User: This site mixes acidic side chains, oily patches and an exposed stretch of loop. How can a small protein satisfy all three? The target is a bacterial bifunctional deaminase-reductase C-terminal domain-containing protein from Corynebacterium.

Target sequence: MAIIFNTSCTLNGFIADENHSLQWLFEVPGSQAAEEDFGNFLSKVSTIVMGSHTFEWMVNELDLLNHPERWSDTYGDRPTWVFSSRELSLPAGAPITLINAPISEAIAEIQAANTSSGDIWIVGGGALATQFYEAGALDRITLTMAPVFLPAGKPVFTGLLDSKNLHTAEVRRLGEFTELTFEISKS

Starting 94-residue minibinder: MKNKERLIKFLKEVRDIAEKGDSEELAEKLENISAGIFYLLRMMFPKGYELFSGKVFSAEPLKKWIKEGDKENIEKFRKAVIKIASEGIEKLES

Predicted complex (target, then binder):
Amino acid sequence: MAIIFNTSCTLNGFIADENHSLQWLFEVPGSQAAEEDFGNFLSKVSTIVMGSHTFEWMVNELDLLNHPERWSDTYGDRPTWVFSSRELSLPAGAPITLINAPISEAIAEIQAANTSSGDIWIVGGGALATQFYEAGALDRITLTMAPVFLPAGKPVFTGLLDSKNLHTAEVRRLGEFTELTFEISKS
Amino acid sequence: MKNKERLIKFLKEVRDIAEKGDSEELAEKLENISAGIFYLLRMMFPKGYELFSGKVFSAEPLKKWIKEGDKENIEKFRKAVIKIASEGIEKLES
Repeated sequence: MAIIFNTSCTLNGFIADENHSLQWLFEVPGSQAAEEDFGNFLSKVSTIVMGSHTFEWMVNELDLLNHPERWSDTYGDRPTWVFSSRELSLPAGAPITLINAPISEAIAEIQAANTSSGDIWIVGGGALATQFYEAGALDRITLTMAPVFLPAGKPVFTGLLDSKNLHTAEVRRLGEFTELTFEISKS
Repeated sequence: MKNKERLIKFLKEVRDIAEKGDSEELAEKLENISAGIFYLLRMMFPKGYELFSGKVFSAEPLKKWIKEGDKENIEKFRKAVIKIASEGIEKLES
């Protein structure tokens, strides 16, 4: 079981543009290799974690409140935790829990609920992934980088990730994407 | 453009090409699906995602049949694409 931050981003480290959009992703050719790689990753995931801004973006972009089945059709019955200090409207019937607790307590609760011992996937955003890293709970980072630079946007990370703790595990080409995987040492 | 409209536009384009019977244009369209469209298919039309992202309804089998002159399998493939694209359009517009 590993806690993994796995996301797509631009070459200069953004997960969204200034308008909170993924417009840049529609300009990048897809590939069967990239889709197969994601499917293999997801097949090992038993728990999903995300921040409130990431969740709200998905709800809006995919119209999930009117079409709640879209969540479960893609992610199945995987327990999903959304970090939020605010009340949020949830897609009906989706296995989503809001959590608002100190990071170490929240991580312990999430891990205890992960009874199948599959991987825990942090979808994003960068602030939440950084908090997991700072708490010593992040095991792996996978960045699937699109061949595009944005002048500004939402950064993939919001704090210092020290190079002494990041160890390159894998570099792969997936069509026009470059996938980077780092293992994180906990010292 | 809203993401639902992007996906509907893609499906209509694929259906129109398949209905016209231009199998080379259809193969090129299927080969050049953007990463964003794959994301939308996965999230908003999983049945279509399985077909368009997998080897069964990709450009590869269609290109093979074009090269071989296999008109029967080209026609079956084309009709299957029309059916799936129409299902997706109807679901998303409802």

Reply: In general, a binder must cover nonpolar surface while giving buried polar groups a partner. All structures and binding effects here are computed, not measured. Each candidate changes the binder and is compared with the baseline, the best design so far.

User: What do R6M, I33Q and Y49H do?

Reply: They are expected to reduce affinity. Methionine still touches target F26 but loses arginine's hydrogen bond to target Q23. Histidine keeps tyrosine's hydrogen bond to target E35 without its packing. Either loss may matter; position 33 retains its backbone bond to target G30.

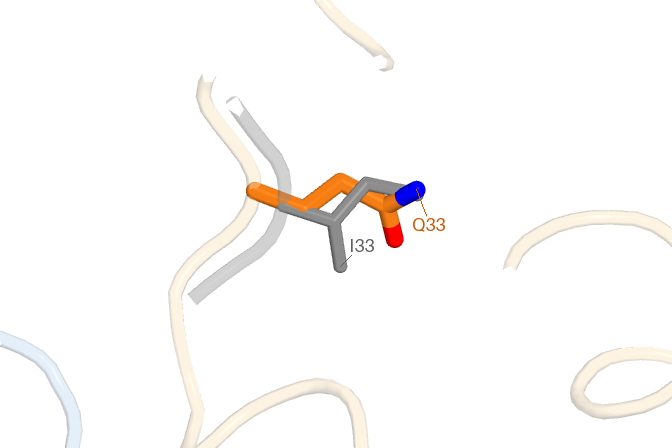
I33Q is shown with the old side chain gray and the new orange; target residues, blue elsewhere, are too distant to appear. Dashes in these pictures mark polar contacts in a single prediction; the discussion ignores those that don't recur across predictions.

User: And G36K, M43R and G54L?

Reply: This candidate underperforms badly in silico, with no reliable placement. In the baseline, G36 bonds to the backbone of target L25, M43 lies against target L62, T74 and Y75, and G54 grazes target Q32. Added bulk or buried charge could be responsible.

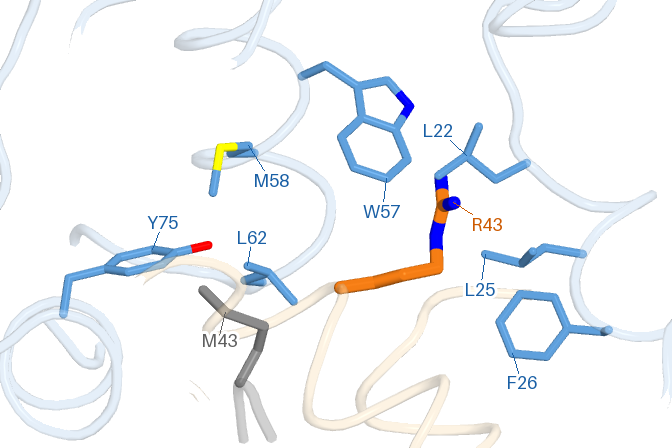
M43R is overlaid on the earlier pose, near target M58, L62 and Y75.

User: What about I37H, Y39F and P46R?

Reply: Together they are predicted to boost binding, and they enter the baseline. In binder helix 3, positions 37 and 39 still meet target F26 and W57, respectively. R46 only brushes target D73 and T74. These nearly unchanged contacts leave the gain unexplained.

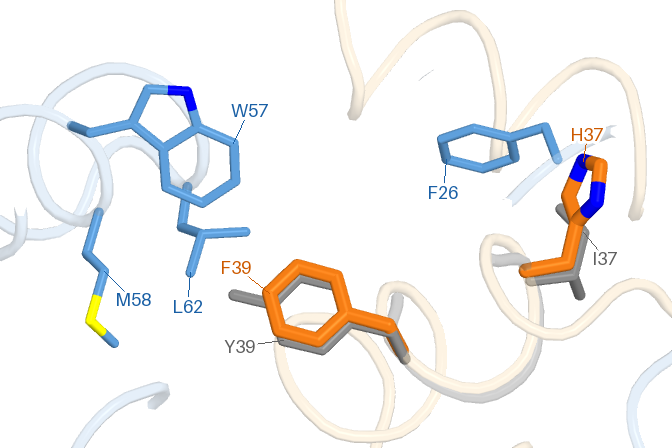
Y39F and I37H appear with target F26, W57, M58 and L62.

User: How do R6I, R42L and G54S fare?

Reply: They are predicted to destabilize the complex greatly, leaving its arrangement uncertain. Leucine cannot reproduce the salt bridge from binder R42 to target E35, nor isoleucine the hydrogen bond to target Q23, which may explain the drop.

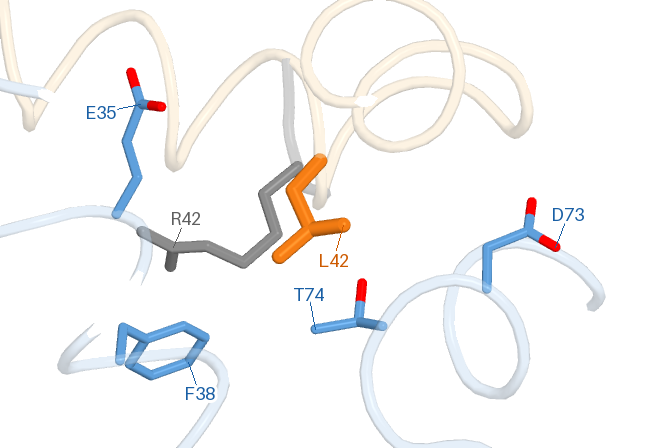
R42L is shown beside target E35, F38, D73 and T74.

User: Suppose the changes are R6G, I33L and M44H?

Reply: Binding is predicted to diminish. G6 gives up target Q23 and F26, while L33 keeps its backbone bond. H44 trades methionine's contact with target R70 for packing and a hydrogen bond with target E61, and binder R42 and M43 lose interactions with target T74. The losses apparently outweigh the gains.

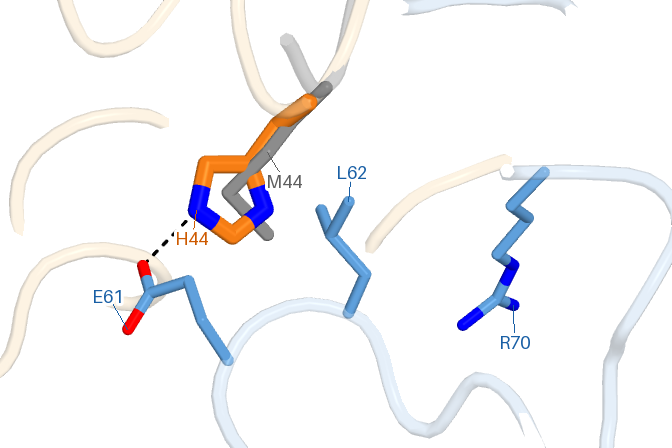
M44H sits near target E61, L62 and R70.

User: What happens with A35Q, F38G and R42K?

Reply: They are expected to reduce affinity sharply, and no dependable pose emerges. Glycine removes the ring lying on target G30 and E35, glutamine replaces a small residue beside target F177, and lysine keeps arginine's charge without its shape. Their effects cannot be separated.

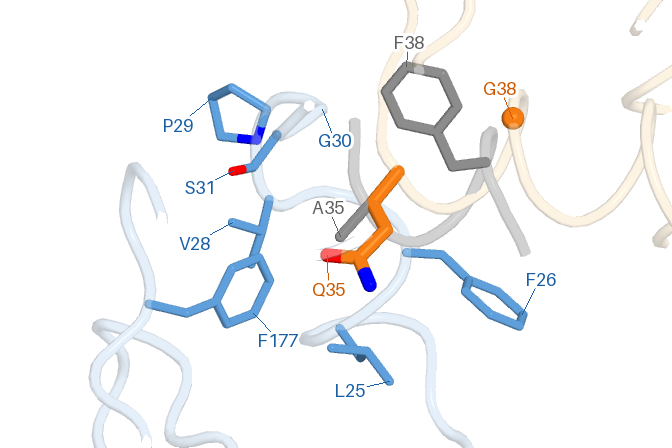
A35Q and F38G appear with target V28, G30 and F177.

User: And F38L, F39N and Y49M?

Reply: The candidate underperforms in silico. L38 preserves the old contacts, but N39 no longer reaches target W57, and M49 touches target E35 without hydrogen bonding. Those losses are plausible causes.

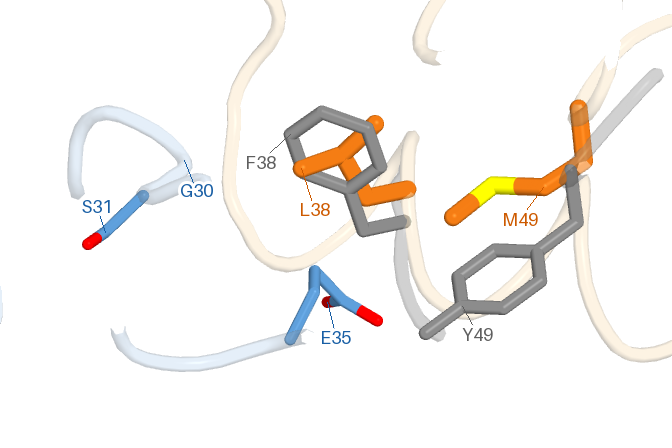
F38L and Y49M are drawn with target G30, S31 and E35.

User: What does M43F do alone?

Reply: It is predicted to stabilize the complex and joins the baseline. Phenylalanine keeps methionine's contacts with target L62, T74 and Y75 and adds target M58, while binder F39 now reaches target L62. A larger, rigid ring probably fills this mostly nonpolar patch better.

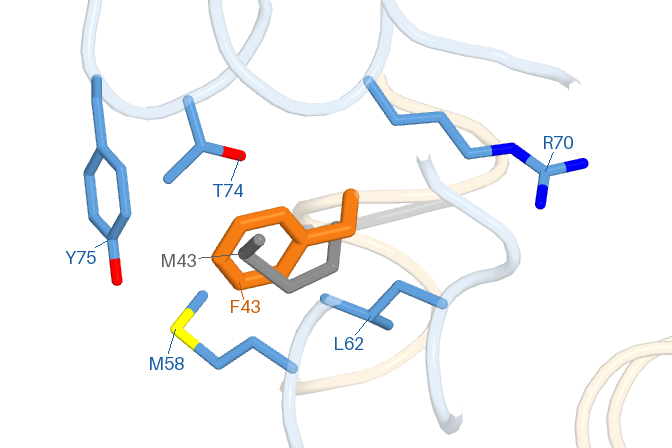
M43F is shown among target M58, L62, T74 and Y75.

User: How about M1F, F38M and Y49Q?

Reply: These are predicted to diminish binding. F1 gains packing on target E61, L62 and D63, and M38 adds target S31. However, Q49 abandons target E35, and binder F39 and M44 lose target L62. The new contacts seem insufficient compensation.

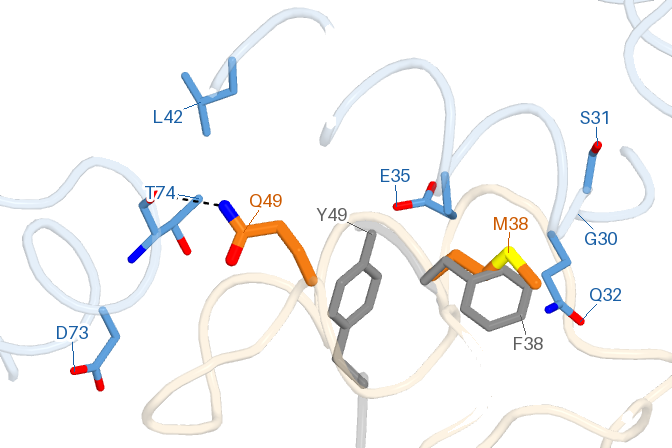
F38M and Y49Q appear with target G30, S31, E35 and L42.

User: What follows from A35G, F38Y and G54S?

Reply: Predicted affinity is about the same, so the baseline stays. G35 loses target F177 but keeps its backbone bond to target V28, and Y38 packs as phenylalanine does. A new salt bridge from binder K55 to target E36 may offset the loss.

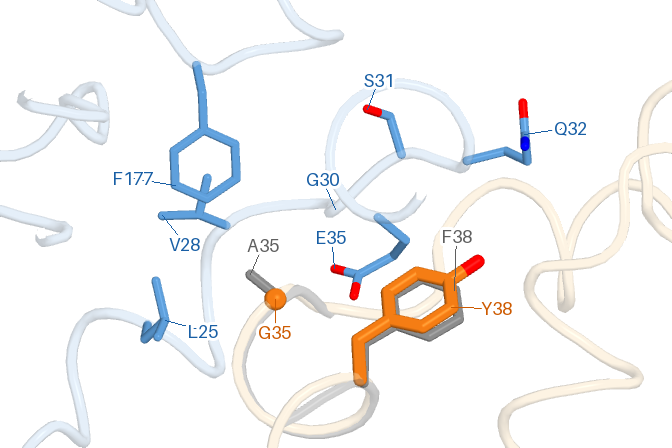
A35G and F38Y are shown near target V28, G30, E35 and F177.

User: And S34G, F39R and R42Y?

Reply: They underperform severely in silico. G34 loses its packing on target F26, R39 leaves target W57 and L62, and Y42 forfeits the salt bridge to target E35. Binder G36 also loses its backbone bond, so several anchors appear to fail together.

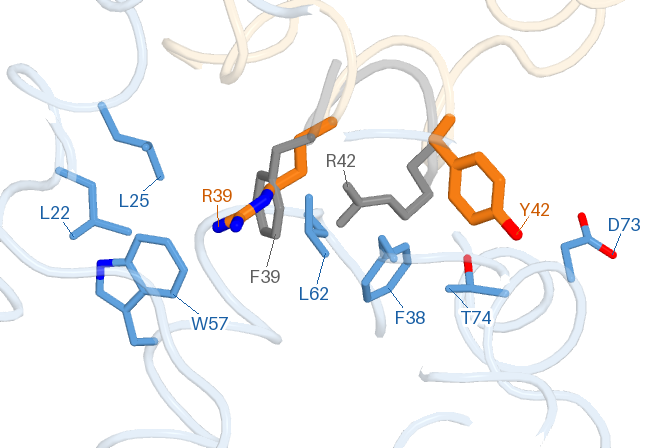
R42Y and F39R appear with target L25, W57, L62 and T74.

User: What about A35K, F38L and F39M?

Reply: This set is expected to reduce affinity. K35 adds packing on target L25 and a salt bridge to target E35, and L38 keeps its contacts, but M39 loses target W57 and L62. As with asparagine and arginine there, losing the ring may be costly.

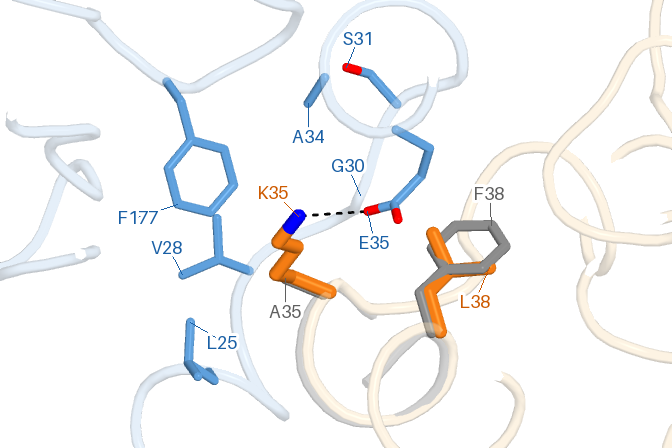
A35K and F38L are drawn beside target L25, G30, E35 and F177.

User: What does A85S do?

Reply: It leaves predicted binding essentially unchanged and is not kept. Neither residue at this position in binder helix 6 makes lasting target contact.

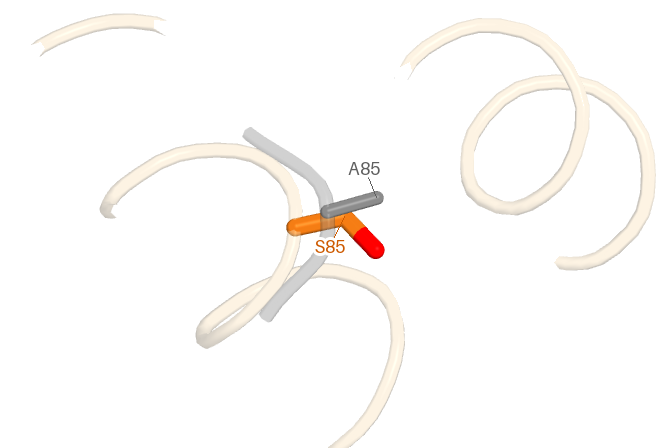
A85S is shown with no target residue close enough to draw.

User: How do A35F, F38L and G54S compare?

Reply: They roughly tie with the baseline in silico, and it stays. F35 adds packing on target L25 and F26, while binder R6 and S34 lose their hold on that F26, perhaps an even trade. L38 again preserves its contacts.

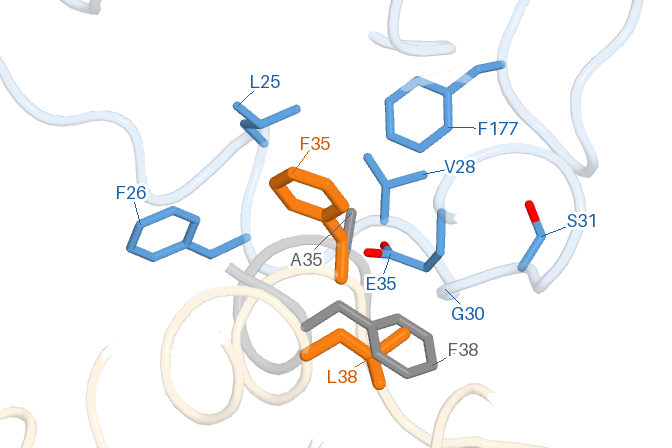
A35F and F38L appear with target L25, F26, E35 and F177.

User: And R42F by itself?

Reply: It is predicted to destabilize the complex. The ring keeps arginine's contacts with target F38 and T74 and even adds target L42, but the salt bridge to target E35 disappears. This isolated change suggests that charge pairing is worth more here than extra packing.

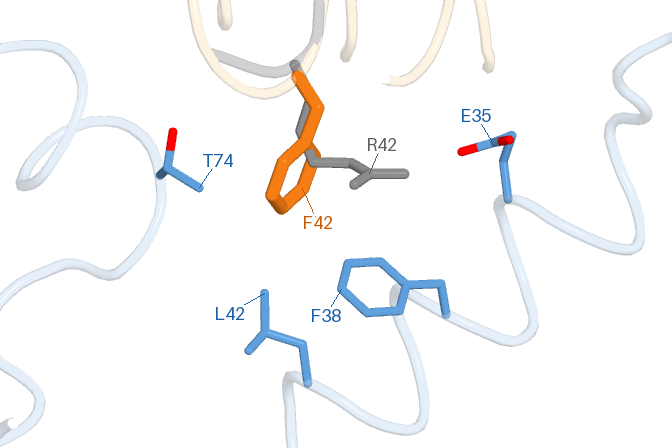
R42F is shown with target E35, F38, L42 and T74.

User: What of R42D, R46Q and S53N?

Reply: Binding is predicted to diminish steeply. D42 puts a negative charge beside target E35, probably turning attraction into repulsion. N53 also loses serine's contact with that glutamate, while position 46 remains peripheral.

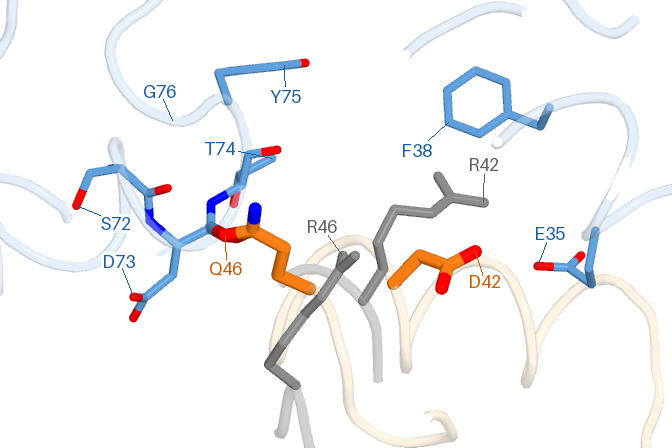
R42D and R46Q appear near target E35, F38, D73 and T74.

User: And M1N, R42D and F43E?

Reply: This candidate underperforms by a wide margin in silico. D42 again faces target E35, and E43 loses packing on target M58, T74 and Y75. New hydrogen bonds, from E43 to target Y75 and N1 to the backbone of target N60, apparently cannot pay for the poorly placed acids.

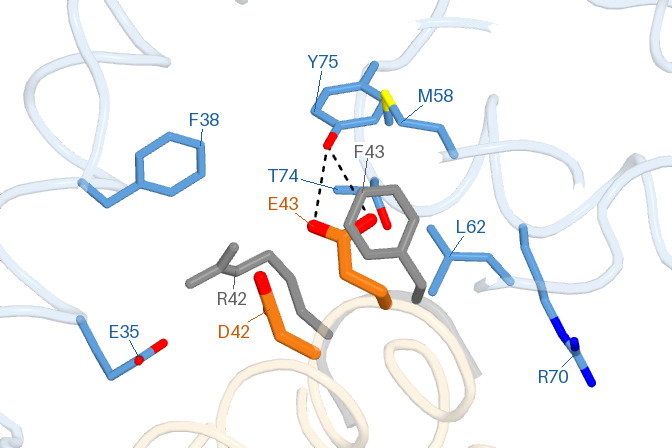
F43E and R42D are drawn with target E35, M58, L62 and Y75.

User: What do G54S, V56E and A85S do?

Reply: They are expected to enhance affinity and are carried forward. Binder loop position 54 still only skims target Q32, and positions 56 and 85 have no persistent target contact before or after. The contacts do not explain the gain.

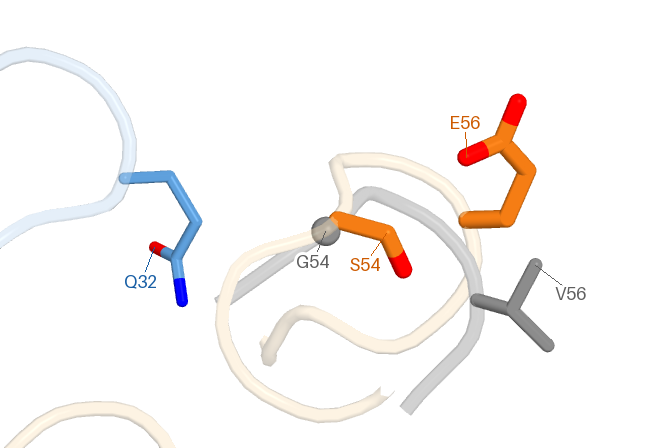
G54S and V56E are shown with target Q32.

User: Which design is best overall?

Reply: That candidate, which carries I37H, Y39F, M43F, P46R, G54S, V56E and A85S. It far outperforms the start in silico, with a confidently predicted interface.

Its sequence: MKNKERLIKFLKEVRDIAEKGDSEELAEKLENISAGHFFLLRFMFRKGYELFSSKEFSAEPLKKWIKEGDKENIEKFRKAVIKISSEGIEKLES

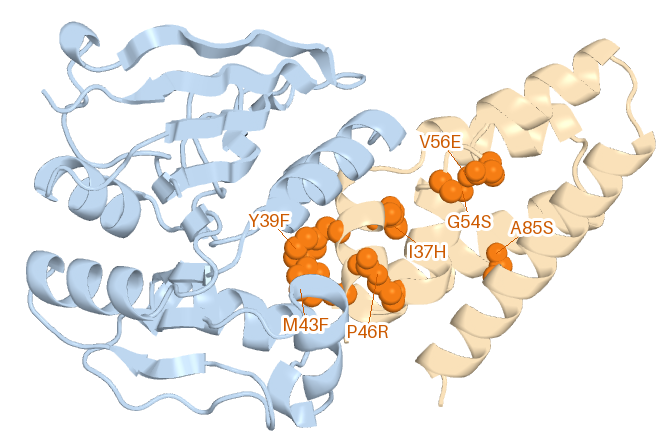
The whole complex shows the target in pale blue, the binder in pale orange and side chains differing from the start as orange spheres.

User: What does this target want from a binder?

Reply: The predictions favor an interface built around binder helix 3. The clearest evidence, from single changes, supports arginine at 42 to pair with target E35 and phenylalanine at 43 against target M58, L62, T74 and Y75.

Combined changes suggest keeping an aromatic ring at 39 against target W57 and tyrosine at 49 to pack and hydrogen bond with target E35. Binder positions 33, 35 and 36 hold the target backbone at G30, V28 and L25 through their own backbones, and the side chains at 35 and 38 tolerate some variety.

The predictions disfavor replacing binder R42, and candidates with an acid there or a charge at 39 or 43 fare especially poorly. Extra contacts elsewhere do not appear to repay the loss of that salt bridge or the aromatic packing beside it.